The site on this protein adenylyltransferase poses a mixed chemical problem. Its helices present isoleucine and leucine side chains among charged ones, and a neighbouring N-terminal loop offers backbone groups for hydrogen bonding. A binder has to cover the nonpolar surface without burying polar groups unpaired.

Target sequence: MQTARVRTLEDVQKILRAHRKELSEKYGVKRIGVFGSYSRNEQRPDSDVDILVEFKQPVGLIEFIRLQKYLEELLGVRVDLVTKGALKRRIRERILKEVKYV

Starting nanobody (VHH): EVQLVESGGGLVQPGGSLRLSCAASGFPSPPYPLIGWVRRAPGKGEELVARIIPILDSTYYADSVKGRFTISADISKNTAYLQMNSLRVEDTAVYYCARSPHLTDDPRLFDIWGQGTLVTVSS

Co-folded model of the target and the binder:
Amino acid sequence: MQTARVRTLEDVQKILRAHRKELSEKYGVKRIGVFGSYSRNEQRPDSDVDILVEFKQPVGLIEFIRLQKYLEELLGVRVDLVTKGALKRRIRERILKEVKYV
Amino acid sequence: EVQLVESGGGLVQPGGSLRLSCAASGFPSPPYPLIGWVRRAPGKGEELVARIIPILDSTYYADSVKGRFTISADISKNTAYLQMNSLRVEDTAVYYCARSPHLTDDPRLFDIWGQGTLVTVSS
Repeated sequence: MQTARVRTLEDVQKILRAHRKELSEKYGVKRIGVFGSYSRNEQRPDSDVDILVEFKQPVGLIEFIRLQKYLEELLGVRVDLVTKGALKRRIRERILKEVKYV
Repeated sequence: EVQLVESGGGLVQPGGSLRLSCAASGFPSPPYPLIGWVRRAPGKGEELVARIIPILDSTYYADSVKGRFTISADISKNTAYLQMNSLRVEDTAVYYCARSPHLTDDPRLFDIWGQGTLVTVSS
């Protein structure tokens, strides 16, 4: 049974902070934050981690999927990775207010 | 290059105790947050005995060792420990220290391995 995983917002933040250099240099990440249930401390054991990412320059689909898989391995849980532009207009303002950047 | 060196193995009677140590020669980049002990008995596969993720205060123990073994880490000495109490003949194995850059309980995905230390439990 897989037990090596993040469980809280604080866990996610600690891991992302420790890997900030690789995220920036290898994956082109400018800014990265957590939203959704983890940001509100409402996560269940089966919850995905919702992550909002901003890139230094636009990336293609392959690079985006590679980052998503990297984050899943790094955090030990499934990740729902989105960019600001992929957020629907009606929910964008709400998500940007709740997001916890690292 | 980061190297792991295990110590503390040996011959002990059933019911006895041993403390294994795993000293690391440096710090990997990117960080390797997971430190584990994996054992291999003759004719058997690898078993993850225990692992610790110090940054998350997270531990795991195999059911076969729960209540008898305790994993800990001393970050200042770059060393992890496995305290093994109430040892049984079936605990006889070579014990390996290993580290992983990713959070996983699958020892096949561990990246840096020590040479192993033999623990023999026999009357």

Every structure and outcome here is a computational prediction, and none comes from an assay. Residues are numbered sequentially along each chain, not by an antibody scheme. Each candidate is built from the best design so far, and its edits carry forward only where stated.

## Candidate 1: I55F

When I55F is introduced, the complex is predicted to be far weaker. The binder's Ile55, in CDR2, rests against target Lys14 and hydrogen-bonds to it through its own backbone. With phenylalanine, no reliable binding pose emerges, perhaps because the rigid ring is too bulky beside this helix.

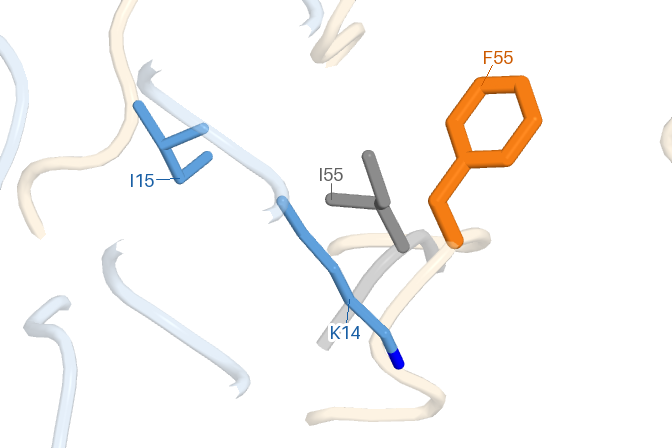
I55F laid onto the earlier design's pose near target Lys14 and Ile15, with the old side chain gray, the new one orange and target residues blue. Here and below, any dashes link polar atoms that lie close in one sampled model; the text follows the consensus of the predictions, so the two can differ.

## Candidate 2: L103F

The L103F variant's affinity is estimated to be far below that of the starting design. In CDR3, Leu103 nestles among target Ala4, Arg5, Leu74 and Leu75, while its backbone hydrogen-bonds to Gln2 and Glu73. The variant cannot be placed with confidence. Phenylalanine is also hydrophobic, so shape probably matters here.

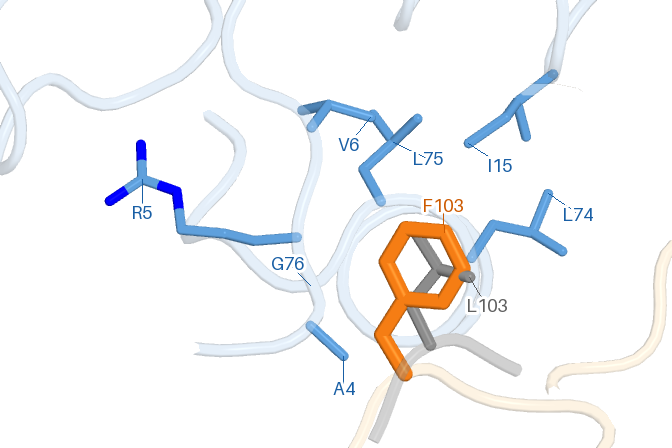
L103F among target Ala4, Arg5, Leu74 and Leu75.

## Candidate 3: P31V and L103N

In the prediction, the P31V and L103N variant seems to bind far less strongly than the starting design. Pro31 in CDR1 lies against target Ala18 and His19, and the variant has no dependable pose. Polar asparagine plausibly suits the nonpolar surroundings of binder Leu103 poorly, though either edit could be responsible.

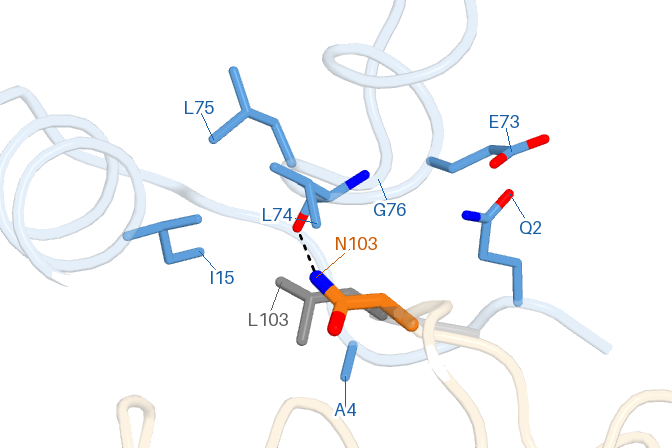
L103N near target Ala4, Glu73, Leu74 and Leu75.

## Candidate 4: L34T

With L34T, the modelled complex is much weaker. Leu34 in CDR1 only grazes target Ala4, so direct contacts do not explain why the pose becomes uncertain. The leucine may support the nanobody's own loops in a way that the smaller, more polar threonine cannot.

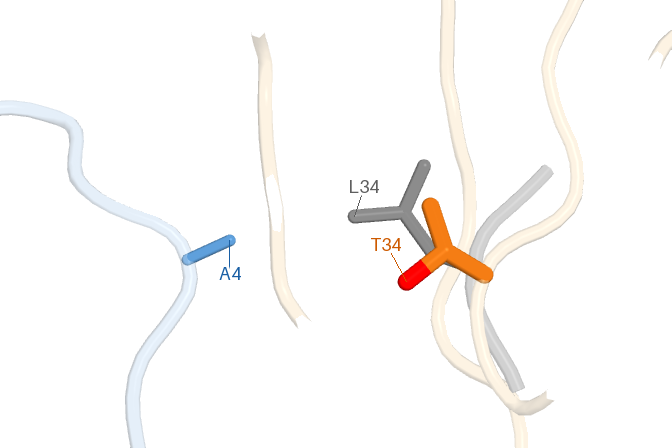
L34T beside target Ala4.

## Candidate 5: T104H

The T104H variant's estimated affinity is much lower than the starting design's. Thr104 in CDR3 makes only glancing contact with target Gln2 and Ala4, yet histidine leaves no convincing pose. The contacts offer no clear cause, although a larger side chain might disturb the loop around binder Leu103.

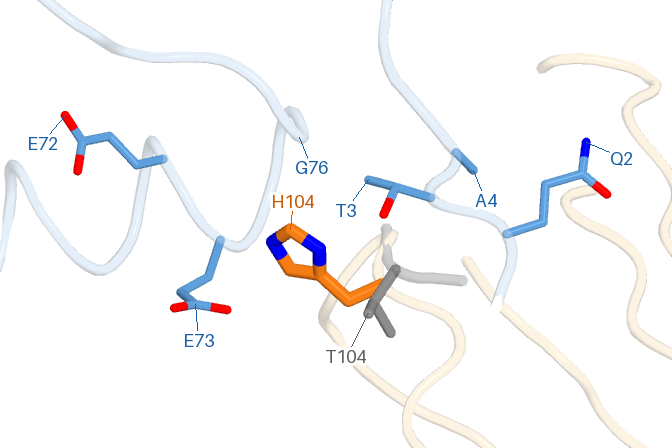
T104H near target Gln2, Ala4 and Glu73.

## Candidate 6: S58Y and H102K

The S58Y and H102K variant appears, as modelled, to bind more strongly than the starting design. Ser58 in CDR2 has no lasting target contact, whereas tyrosine reaches target Arg7 and Asp11 and hydrogen-bonds to the aspartate. In CDR3, Lys102 keeps the histidine's contact with target Glu73 and adds a salt bridge.

The binder's Ile55 and Leu56 gain packing against target Ile15 and Lys14, respectively, while hydrogen bonds from binder Arg51 to target Thr3 and from Ile55 to target Lys14 disappear. This comparison cannot divide the credit. Both edits carry forward.

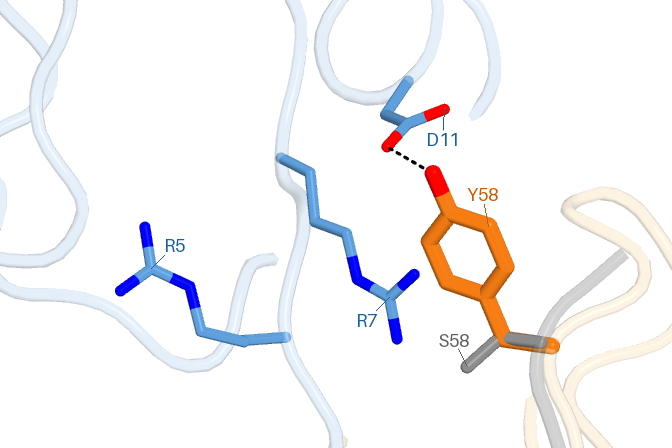
S58Y beside target Arg5, Arg7 and Asp11.

## Candidate 7: I55M and Y58Q

When I55M and Y58Q are introduced, the predicted complex is about as tight as that of the best design so far. Met55 keeps the contacts with target Lys14 and Ile15, reaches Ala18 and restores the backbone hydrogen bond to Lys14. Gln58 trades the tyrosine's contacts for a hydrogen bond to the backbone of target Arg5, and binder Arg51 regains its bonds to target Thr3. Gains and losses may cancel, and neither edit is kept.

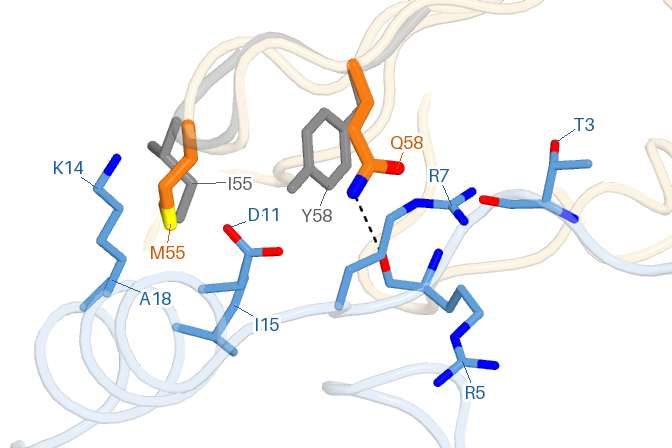
I55M and Y58Q with target Arg5, Arg7, Asp11, Lys14, Ile15 and Ala18.

## Candidate 8: P30N and R51N

The affinity of the P30N and R51N variant is estimated to be far lower than that of the best design so far. Pro30 in CDR1 touches target Glu22, while Arg51 in CDR2 meets target Ala4 and hydrogen-bonds to the Gln2 backbone. The variant finds no trustworthy pose. Asparagine may be too short to replace the arginine, but the two edits are not separated.

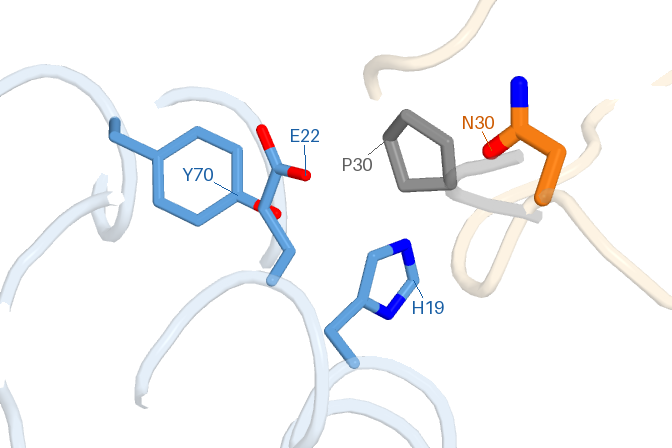
P30N laid onto the earlier design's pose near target His19, Glu22 and Tyr70.

## Candidate 9: I55L

The I55L variant seems, by computation, to bind about as strongly as the best design so far. Leucine keeps the contact with target Ile15 and exchanges Lys14 for Ala18, while binder Pro30 shifts from target Glu22 to Ala18. This helix face apparently accepts either aliphatic shape. Ile55 stays.

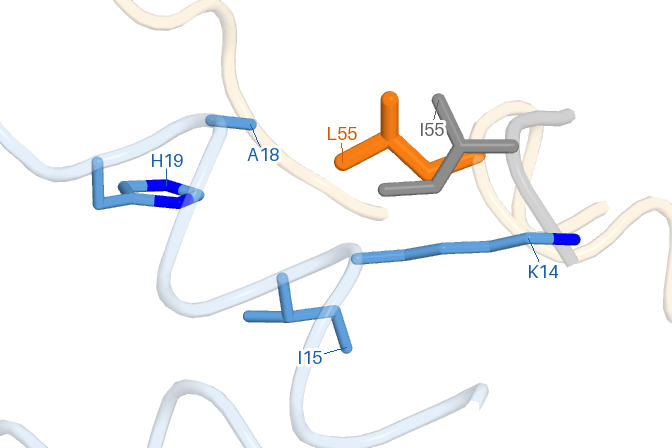
I55L against target Lys14, Ile15, Ala18 and His19.

## Candidate 10: L103Y and D105E

Introducing L103Y and D105E gives a far weaker predicted complex. Asp105 in CDR3 hydrogen-bonds to the backbone of target Ala4, which binder Leu103 also touches, and the variant's placement is uncertain. Tyrosine may crowd the site as phenylalanine seems to, and the longer glutamate could also misplace its carboxylate.

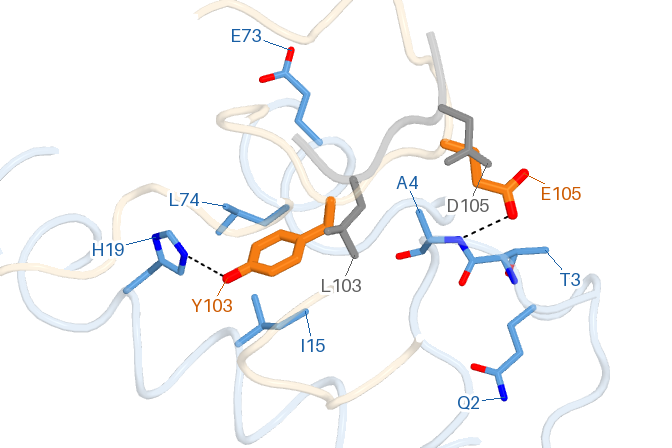
L103Y and D105E near target Thr3, Ala4, Glu73 and Leu74.

## Candidate 11: P30S and T104Y

For P30S with T104Y, estimated affinity falls far below that of the best design so far. Beforehand, binder Pro30 contacts target Glu22 and binder Thr104 just brushes target Ala4; afterwards, no pose is well defined. As with histidine, a ring at position 104 may upset CDR3, though P30S could contribute.

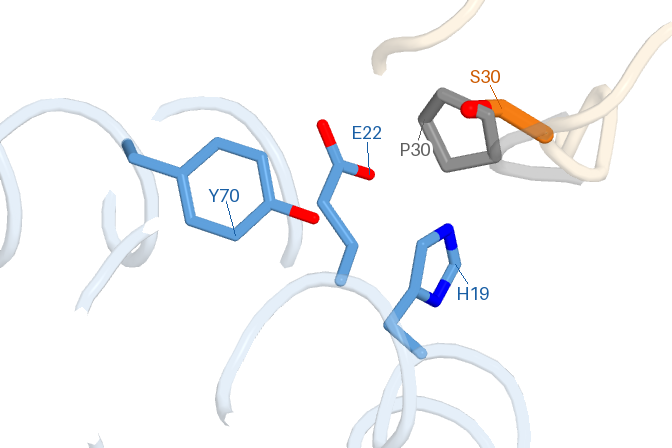
P30S near target His19, Glu22 and Tyr70.

## Candidate 12: P33L

It seems from the prediction that the P33L variant binds more strongly than the best design so far. Pro33 in CDR1 hardly reaches target Ile15 and His19. Leucine packs against both and against target Leu74, bridging two helical stretches. Its longer side chain probably buries nonpolar surface that proline leaves uncovered. The edit carries forward.

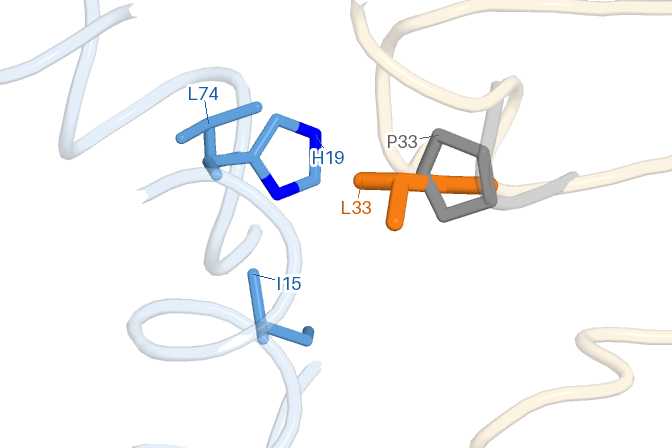
P33L with target Ile15, His19 and Leu74.

## Candidate 13: P28S

When P28S is introduced, the computed strength of the complex is essentially no different. Neither residue at this CDR1 position holds a contact with the target. Elsewhere, binder Leu103 gains target Gly76, while binder Pro30 and Leu33 lose target Glu22 and His19, respectively. Pro28 stays.

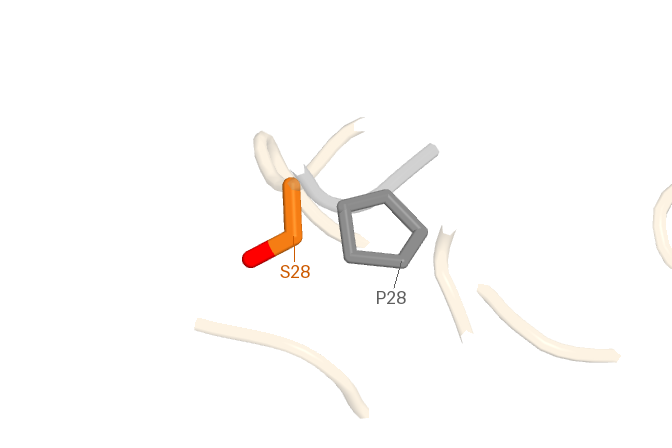
P28S, with no target residue close enough to be drawn.

## Candidate 14: K102H

The K102H variant's affinity is estimated to be close to that of the best design so far. Histidine still lies against target Glu73 but forms no salt bridge, and binder Arg51 loses its bond to the target's Gln2 backbone. The salt bridge thus looks dispensable, which suggests that Tyr58 supplies more of the gain in candidate 6, although the background now differs. Lys102 stays.

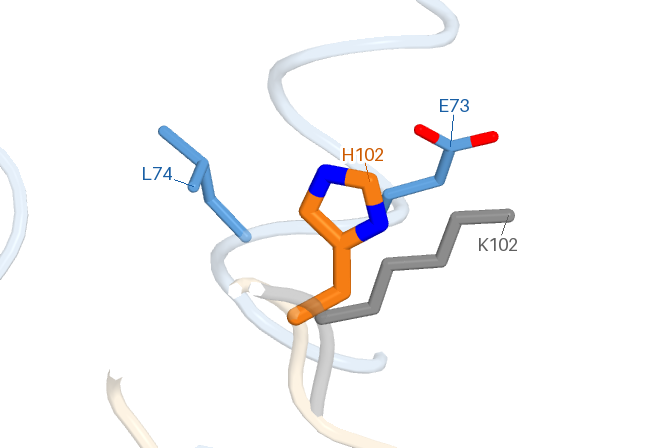
K102H beside target Glu73 and Leu74.

## Candidate 15: Y58F and L103S

As modelled, the Y58F and L103S variant appears to bind far less strongly than the best design so far. Lacking the hydroxyl, Phe58 keeps target Arg7 but loses Asp11. Ser103 hydrogen-bonds to the backbones of target Ala4 and Leu74, yet gives up packing on Arg5, Leu74 and Leu75. New polar bonds probably cannot repay the lost hydrophobic burial, though both edits may cost something.

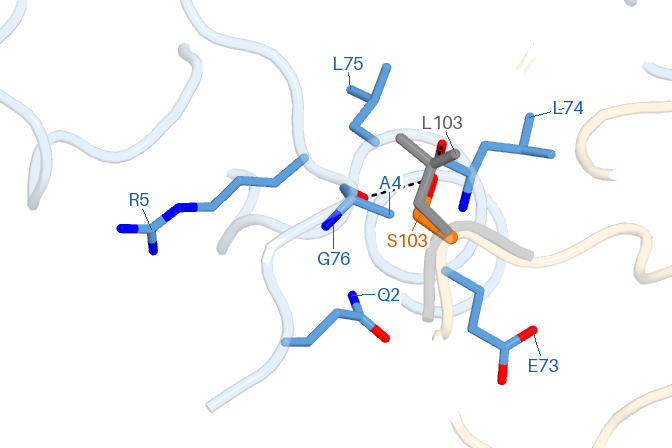
L103S among target Ala4, Arg5, Leu74 and Leu75.

## Candidate 16: L33I and I55T

With L33I and I55T, the complex is predicted to be much weaker. The binder's Leu33 and Ile55 both cover target Ile15, and the variant has no credible pose. Isoleucine branches closer to the backbone than leucine, and threonine brings a hydroxyl to a nonpolar contact. Either could spoil that shared packing.

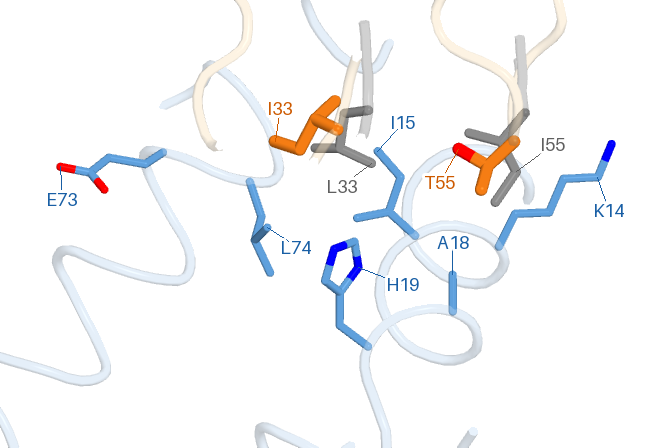
L33I and I55T near target Lys14, Ile15, His19 and Leu74.

## Candidate 17: L56N

The L56N variant's estimated affinity is far lower than that of the best design so far. Leu56 in CDR2 lies along target Asp11, Lys14 and Ile15, and with asparagine the binder cannot be reliably positioned. Despite the nearby charges, this patch likely presents mostly carbon atoms, a poor match for an amide.

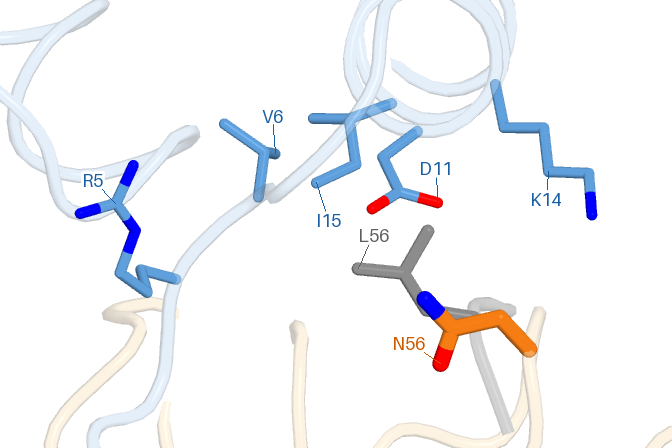
L56N laid onto the earlier design's pose near target Asp11, Lys14 and Ile15.

## Candidate 18: P30T and L34I

The P30T and L34I variant seems, in the prediction, to bind more strongly than the best design so far. Thr30 gives up the proline's contacts with target His19 and Glu22, and Ile34, like leucine, only skims target Ala4. Binder Asp105 gains a hydrogen bond to target Thr3, while binder Arg51 loses one to target Gln2. These contacts do not readily explain the gain, which may reflect how CDR1 settles. Both edits carry forward.

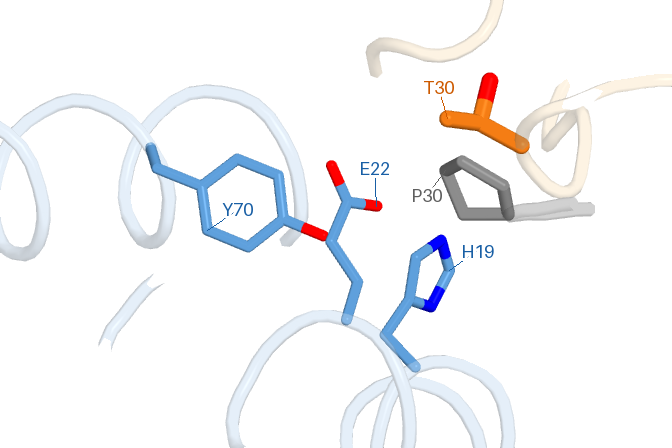
P30T near target His19, Glu22 and Tyr70.

## Candidate 19: R51K

When R51K is introduced, the modelled complex is far weaker. The binder's Arg51 hydrogen-bonds to target Thr3 and rests on Ala4. Lysine preserves the charge but yields no secure pose, suggesting that the reach and flat hydrogen-bonding group of arginine matter.

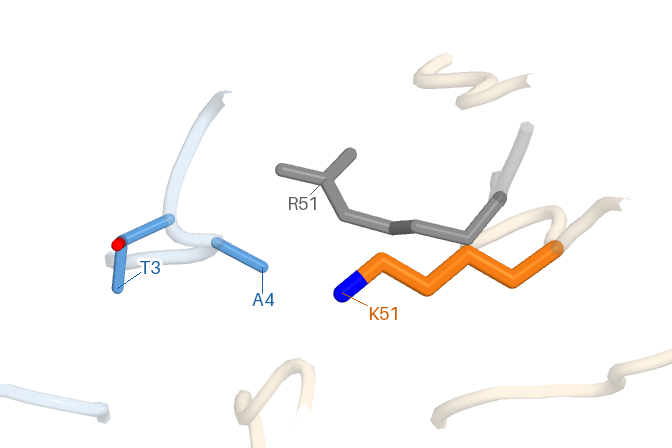
R51K beside target Thr3 and Ala4.

## What the predictions favor

The best design overall is candidate 18, which carries P30T, P33L, L34I, S58Y and H102K. It is predicted to bind far better than the starting design, with a confidently modelled interface.

Final sequence: EVQLVESGGGLVQPGGSLRLSCAASGFPSTPYLIIGWVRRAPGKGEELVARIIPILDYTYYADSVKGRFTISADISKNTAYLQMNSLRVEDTAVYYCARSPKLTDDPRLFDIWGQGTLVTVSS

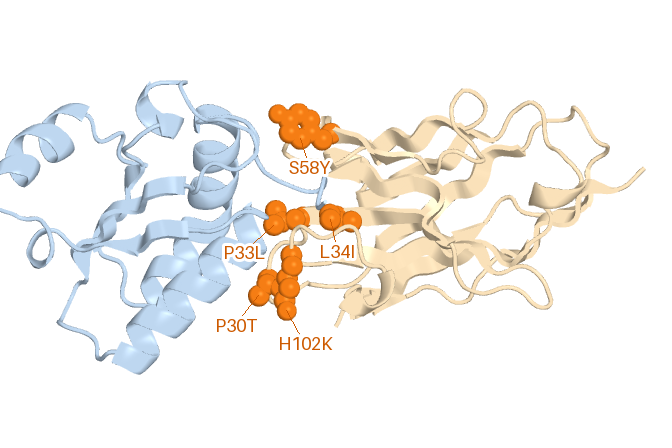
The whole final complex, with the target pale blue, the binder pale orange and side chains that differ from the start as orange spheres.

The predictions favor aliphatic binder side chains over the target's Ile15, Leu74 and Leu75: leucine at 33, 56 and 103, and isoleucine or leucine at 55, where methionine is also tolerated alongside Y58Q. Around this core, they favor polar groups with suitable reach: Tyr58 for target Arg7 and Asp11, and Arg51 and Asp105 for target Thr3 and Ala4. Either lysine or histidine at 102 serves against target Glu73. The binder's Thr30 and Ile34 are favored as a pair, for reasons that remain unclear.

Single edits argue against phenylalanine at binder positions 55 and 103, asparagine at 56 and lysine at 51. Paired edits add less certain warnings against polar residues at 55 and 103. Even positions with little target contact need care, since threonine at 34 and histidine at 104 each sharply weaken predicted binding.